# Reading the interface of a minibinder against heme oxygenase 2

The target is bacterial heme oxygenase (staphylobilin-producing) 2.

Target sequence: MFIAMNRFKIKLGCEQEFIDIWKGRDSYLNEVSGFQSFNLLQGATNEEYTLFSSHAVWESRAAFDAWTKSEAFRKAHANAGSRRDIYLGHPQLECFEAVI

Starting binder sequence: SAREERRRFQEVERNLNAFMERAWERAEREGKPFKDGVPREDLEDFLREQARRASREAVHTVVMWSLFMFILPDELERTIDRVFDSL

Structure prediction before any mutation:
Amino acid sequence: MFIAMNRFKIKLGCEQEFIDIWKGRDSYLNEVSGFQSFNLLQGATNEEYTLFSSHAVWESRAAFDAWTKSEAFRKAHANAGSRRDIYLGHPQLECFEAVI
Amino acid sequence: SAREERRRFQEVERNLNAFMERAWERAEREGKPFKDGVPREDLEDFLREQARRASREAVHTVVMWSLFMFILPDELERTIDRVFDSL
């Protein structure tokens, strides 16, 4: 089991706008071999930002690799780069492999 | 080995996050959109450095997953392919 996370620091007051971006996107993940689940996670809020993470679960690292090469990936991300003003920094990539 | 490949994947992950931080800081300093903080030459240099340390697959996965919000997947993939095909 392989888990891909991308952590976002979202400016205070922009939380619903950020959620709506993800709600409005067709992921095509239902069609992808080895995909298990996706959730957008809302974490703690401090004086500067609210933490979010995309959380995608895959059967294997190989399944995730294959997805990044797929047409489903390209279609899901055709509109990249649209909203910079809600982010308090670059997304932080964090990937995990289940060891138990 | 799978353990060594995992370690190299994690190294690319750390290096990409550092590259992204520098690119973000540059774009903010210059008052530009983030996409202008990632010049093609800087991305190609980064890719060449990672190619010495990790597989094409690991670099492709990390770069595509991290930069898709800023650079279209087709442009990213062409850049990756150009760098790796030239090695």

Every structure and effect described here is computed rather than measured.

## Along the target's loops

Swapped into the starting binder, our first parent sequence, W24K is predicted to impair binding. In binder helix 1, W24 lies against target loop residues R84, Y87, G89 and H90, whereas lysine keeps only G89. Other binder residues pick up contacts on this loop, but they apparently cannot replace a broad aromatic ring.

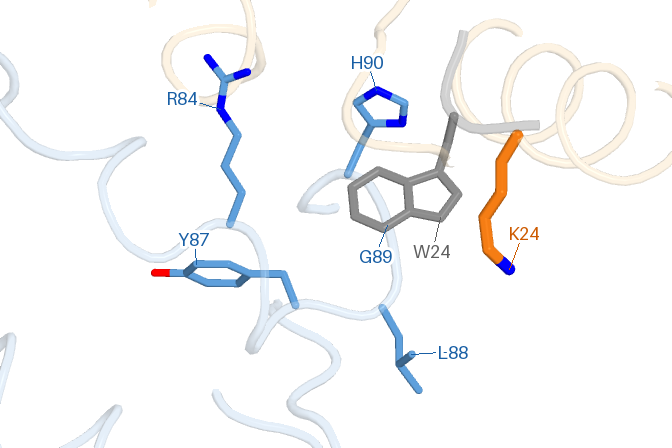
W24K, with the old side chain in gray, the new one in orange, and target R84, Y87, L88, G89 and H90 in blue. Throughout, dashed lines are the polar contacts of just the one model drawn; the description keeps to bonds found in a majority of the models.

For W24K+P33Y+F68T, the computed verdict is that binding is destabilized. K24 again retains only target G89, and Y33 in the binder's loop finds no lasting partner. In helix 3, threonine meets target F73 and H77 as F68 did. W24K could account for the loss, so we learn little about the other two edits.

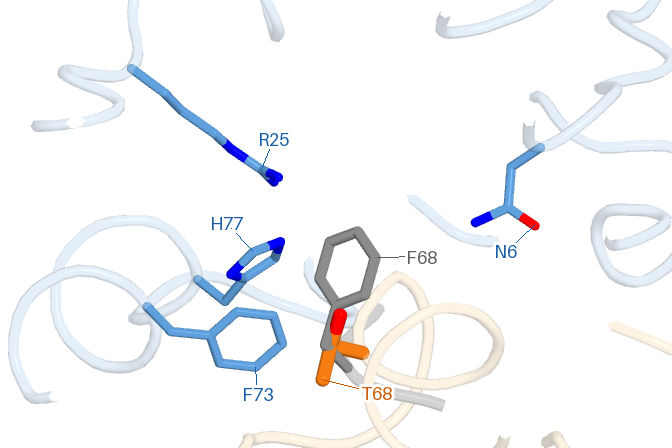
The F68T edit beside target N6, R25, F73 and H77.

Next is the L72N mutant, whose predicted binding is on par with that of the parent sequence. L72, in the loop after binder helix 3, rests on target A80, while asparagine makes no consistent contact. That small hydrophobic contact seems to contribute little. The edit is not kept.

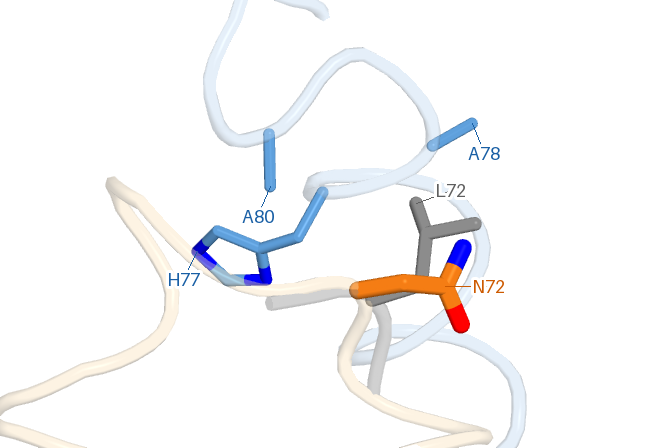
L72N with target H77, A78 and A80.

## Strand backbone and helix surfaces

Let's talk about N17V, which badly hurts predicted binding. N17 in binder helix 1 sits against target Q92 and hydrogen-bonds to the backbone of target L93. Valine's side chain cannot make that bond and only grazes the surface, and binder E13 also loses contacts with the same strand. The asparagine probably helps hold the helix in register.

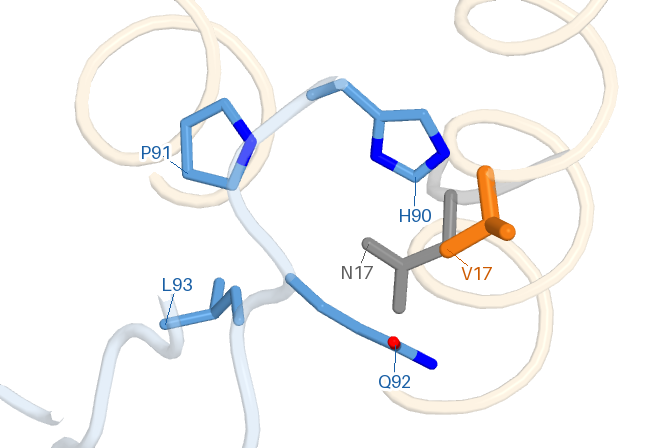
N17V with target H90, P91, Q92 and L93.

Introduced into the parent sequence, E57Y sharply impairs modelled binding. E57 in binder helix 3 only skims target R61, D65 and K69. Tyrosine settles against K69, but the salt bridges from binder E5 and R6 to target R61 and E97 disappear. The bulky ring may shift the binder, gaining a local contact at the expense of helix 1.

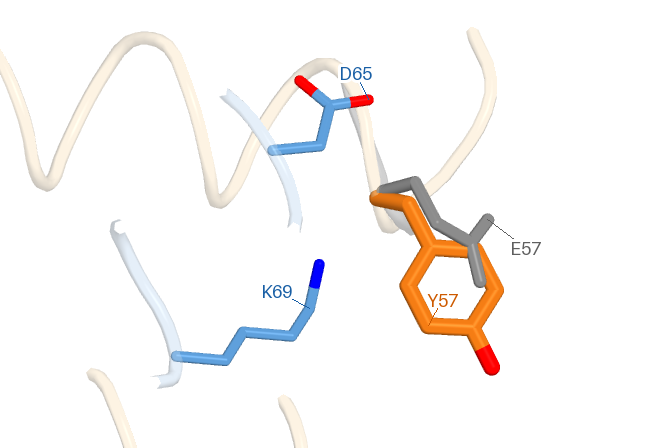
E57Y beside target D65 and K69.

The predicted verdict on D74E is neutral for binding. D74 in binder helix 4 forms a salt bridge with target R74, which the longer glutamate fails to hold despite carrying the same charge. This particular bridge appears dispensable, perhaps because binder E77 also pairs with that arginine. The parent sequence keeps D74.

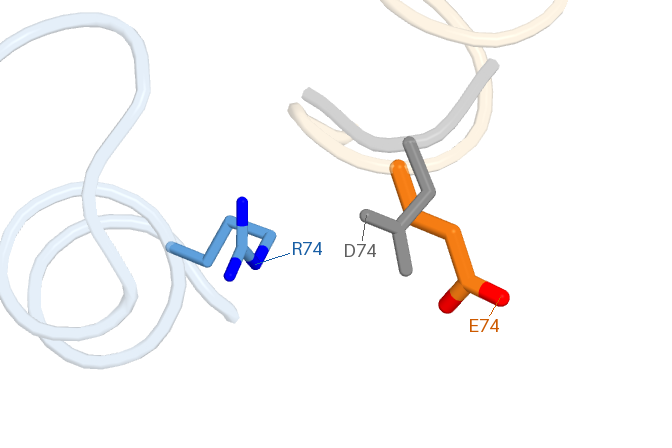
Binder edit D74E beside target R74.

The E57M+T61V+F68D mutant is expected to bind more weakly than the parent sequence. All three edits lie in helix 3. M57 gains packing against target D65 and K69, while V61 stays against target F64 and D65 but lacks the hydroxyl that bonded to D65. D68 hydrogen-bonds to target H77 and lets go of target F73. Either loss could matter, and this mutant cannot separate them.

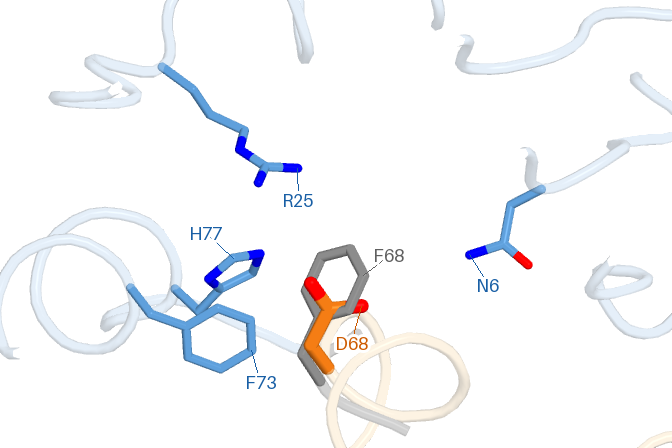
The F68D edit with target N6, R25, F73 and H77.

Consider F70L, which leaves predicted binding about where it was. F70 in binder helix 3 touches target P91, and the smaller leucine has no steady partner. The ring seems to add little in this parent sequence, although leucine offers no advantage and is not adopted.

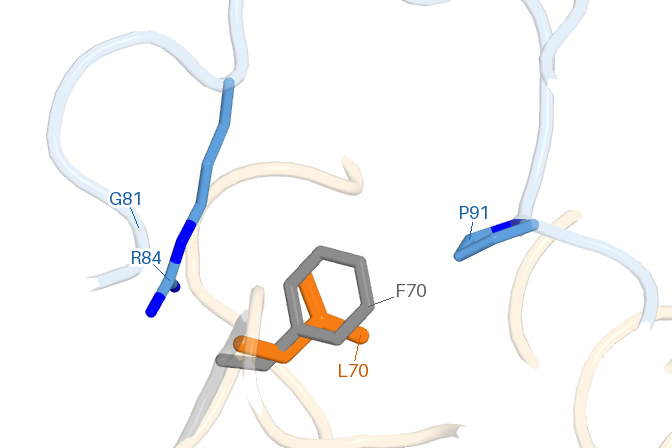
F70L near target G81, R84 and P91.

## Where helix 1 meets the target

Placed in the parent sequence, E5L severely impairs computed binding. E5, near the start of binder helix 1, forms a salt bridge with target R61. Leucine has no charge to offer and finds no stable contact, while binder F9 loses its packing against target F2. Compare D74E: salt bridges evidently differ in value, and this one may secure the end of the helix.

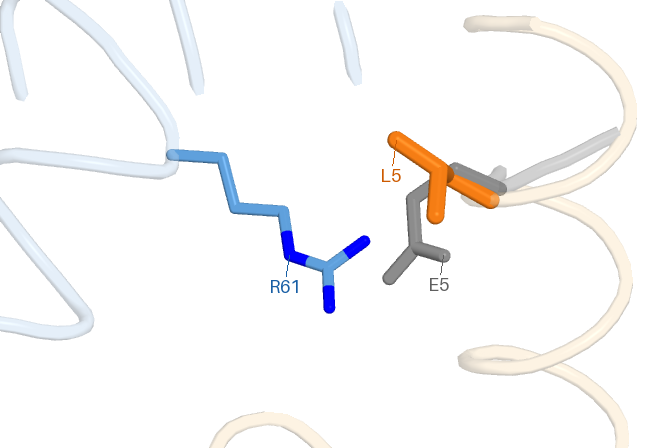
E5L beside target R61.

For F9D, the prediction is strongly destabilized binding. One helical turn beyond E5, binder F9 nestles against target F2, R61 and C95. Aspartate trades all that packing for a salt bridge with R61, and E5 loses its own bridge to the same arginine. The likely net result is one charge pair replacing another while a hydrophobic anchor is lost.

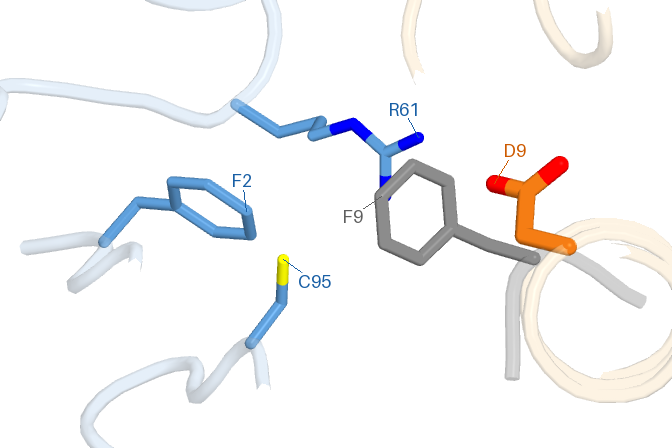
F9D with target F2, R61 and C95.

With the A27E mutant, modelled binding is level with that of the parent sequence. A27, toward the far end of binder helix 1, hardly reaches target R84, whereas glutamate lies along it and forms a salt bridge. Exposed charge pairs often gain little over their interactions with water, which may be the case here. The edit is not carried forward.

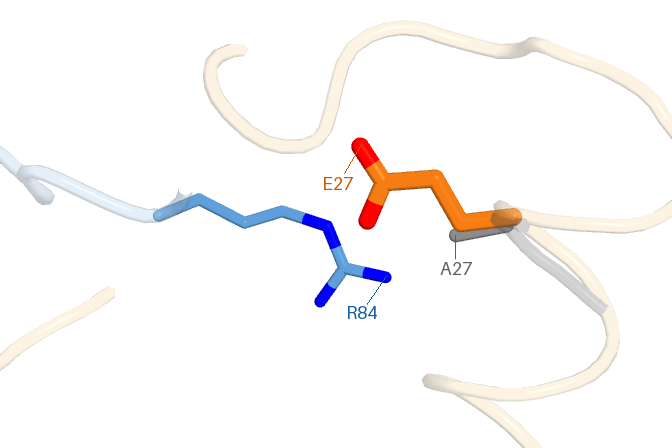
A27E beside target R84.

Now take M20A, which helps predicted binding. Both methionine and alanine at this helix 1 position touch target H90. With the smaller residue, binder F70 gains contacts with target R84 and H90, although binder W65 loses a backbone hydrogen bond to target N6. Removing bulk plausibly lets the target loop settle closer. M20A joins the parent sequence.

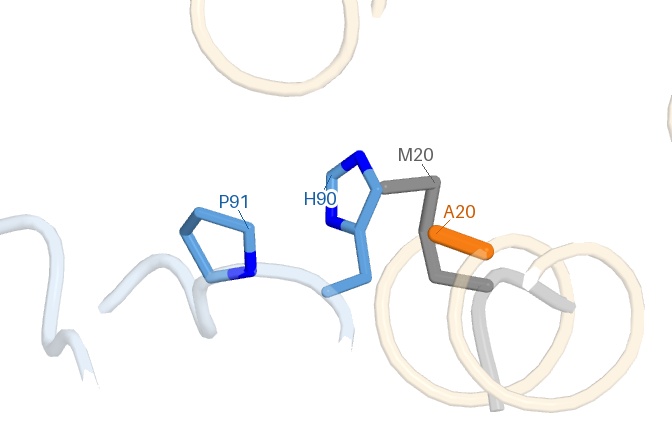
M20A with target H90 and P91.

Swapped into this updated parent sequence, N17Y greatly impairs predicted binding. Binder N17 fits against target Q92 and L93 and bonds to the L93 backbone. The tyrosine mutant cannot be placed reliably on the target, so there are no new contacts to interpret. Its ring is probably too large, and its hydroxyl too far out, to stand in for the short amide.

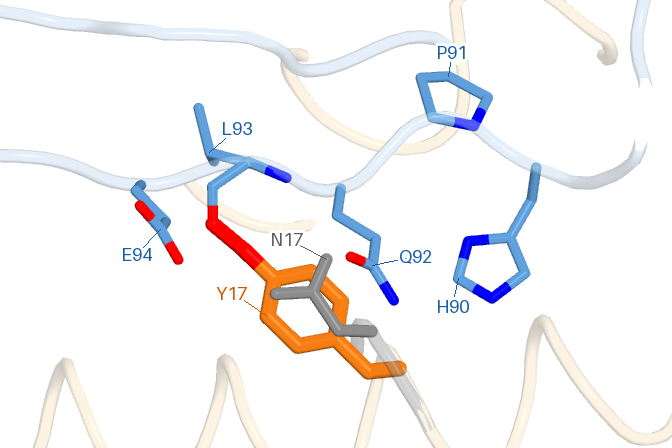
N17Y with target H90, P91, Q92, L93 and E94.

The computed verdict on E13I is that it stabilizes binding. E13 in binder helix 1 contacts target L93 and E94 and hydrogen-bonds to the backbone of target C95. Isoleucine packs against L93 and C95, while binder Q10 takes over the backbone bond. A nonpolar side chain seems to suit this patch, and removing a negative charge near target E94 may also help. E13I is carried forward with M20A.

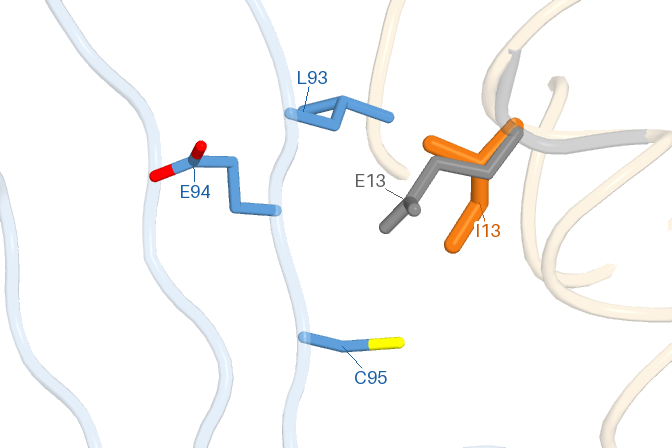
E13I against target L93, E94 and C95.

## Helix 3 and its neighbors

It is A58W+T61Y+W65L that comes next, and its predicted binding is far weaker than that of the parent sequence. In binder helix 3, W58 only brushes target R61, as alanine did. Y61 reaches target F2 but gives up threonine's hydrogen bond to target D65. L65 keeps target F64 and L93 while losing tryptophan's contacts with A4, M5 and C95. The bridge from binder E5 to target R61 also breaks. Redistributing so much bulk may unseat the binder, but no single edit can be blamed.

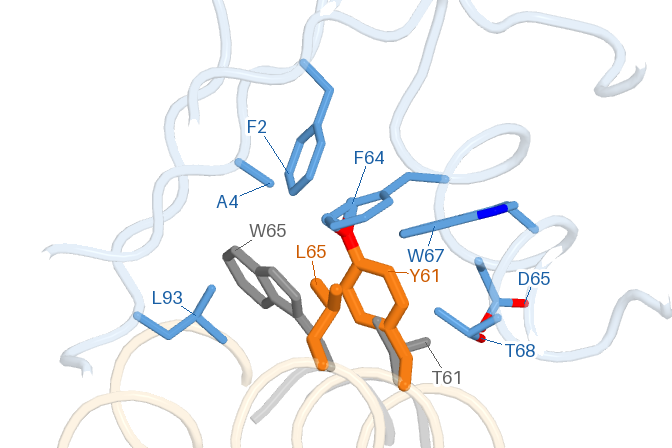
The T61Y and W65L edits among target F2, A4, F64, D65, W67, T68 and L93.

Let's turn to E57R+M64Q+F68A, which improves modelled binding. R57 lies against target D65, putting a positive charge near an acidic residue where E57 scarcely touched the target. Q64 preserves methionine's contact with target F73, and A68 still meets target F73 and H77. Just beyond helix 3, binder L72 and P73 gain contacts with target A78 and R74, although binder E77 loses its salt bridge. Better charge matching or a less crowded fit could explain the gain. All three edits enter the parent sequence, and the credit belongs to the set.

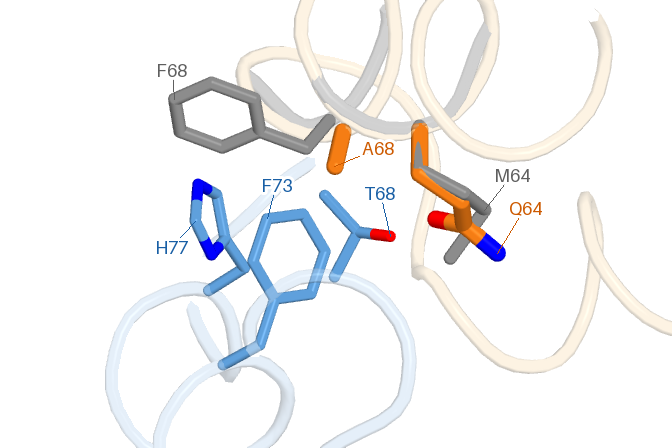
The M64Q and F68A edits with target T68, F73 and H77.

Added to that parent sequence, R6N+A20H+F70Q is predicted to impair binding severely. Binder N6 loses arginine's contact with target E97. H20 gains a hydrogen bond to target H90 but restores bulk where trimming helped. Q70 barely reaches the target loop, where F70 now lies against Y87, H90 and P91. Each edit could contribute, and the earlier tolerance of F70L may not apply now that the ring has more partners.

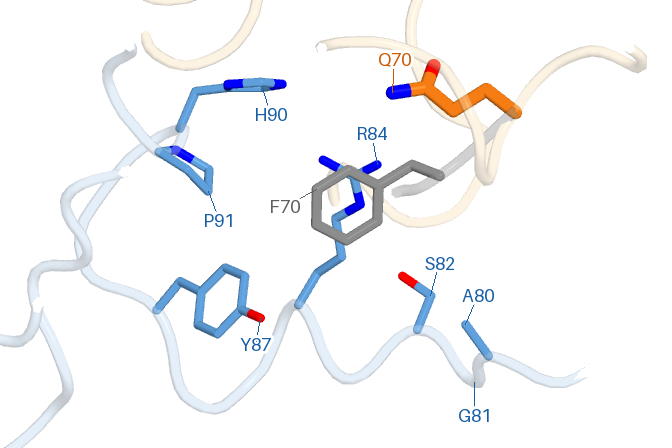
The F70Q edit beside target residues including R84, Y87, H90 and P91.

For N17I, the modelled verdict is a large loss of binding. Binder N17 now makes backbone hydrogen bonds with target Q92 and L93 and packs against both. With isoleucine, no trustworthy bound arrangement emerges. Valine, tyrosine and isoleucine all fare badly here, each in a different parent sequence, which suggests that the site needs asparagine's combination of compact shape and hydrogen bonding.

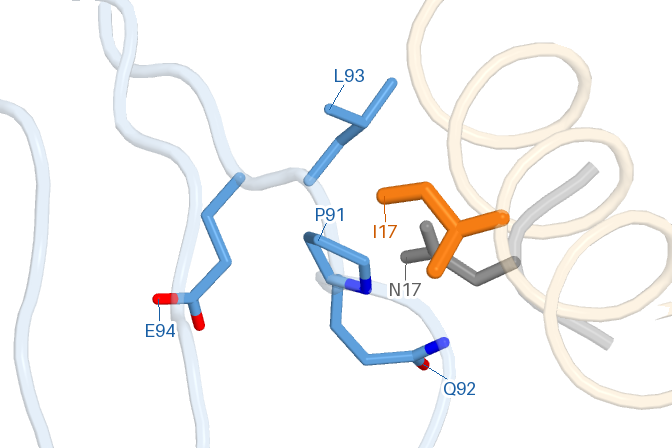
N17I laid onto the parent sequence's pose, with target P91, Q92, L93 and E94.

The W65A mutant is expected to bind about as well as the parent sequence. W65 in binder helix 3 touches target A4, F64, L93 and C95. Alanine keeps F64 and L93 and adds a backbone hydrogen bond with target N6. The contacts do not fully explain why losing so large a ring costs so little. The result also cautions against blaming W65L for the earlier triple mutant's outcome. W65A is not adopted.

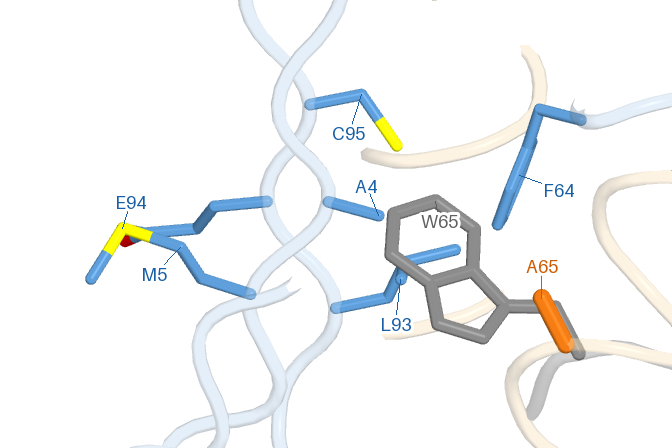
W65A with target A4, M5, F64, L93, E94 and C95.

## The interface as a whole

The best design overall carries E13I+M20A+E57R+M64Q+F68A and is predicted to bind far better than the starting binder, with a confidently modelled interface.

Final binder sequence: SAREERRRFQEVIRNLNAFAERAWERAEREGKPFKDGVPREDLEDFLREQARRASRRAVHTVVQWSLAMFILPDELERTIDRVFDSL

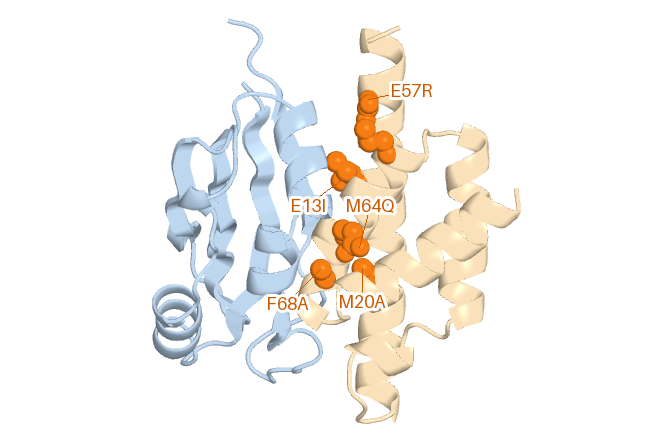
The whole final complex, with the target in pale blue, the binder in pale orange and the side chains that differ from the start as orange spheres.

The predictions favor a binder anchored through helix 1. They call for an acidic residue at position 5 to pair with target R61, an aromatic ring at 9 against target F2, R61 and C95, and a hydrophobic side chain at 13 against target L93 and C95. Farther along, they favor asparagine at 17 to bond with the target's strand backbone, a small residue at 20 beside target H90, and a broad ring at 24 across the target loop.

On helix 3, the predictions favor R57, Q64 and A68 as a group, facing target D65, F73 and H77. Binder T61 and its hydrogen bond to target D65 look worth keeping, though that position is only changed alongside others. Binder positions 27, 65, 70, 72 and 74 each tolerate the single edit tried there.

The edits to avoid, on these predictions, are those that replace binder N17, remove the charge at 5, strip the rings from 9 or 24, or put tyrosine at 57. A new salt bridge or hydrogen bond is not enough on its own: the favored designs improve the local fit while leaving the helix 1 anchors in place.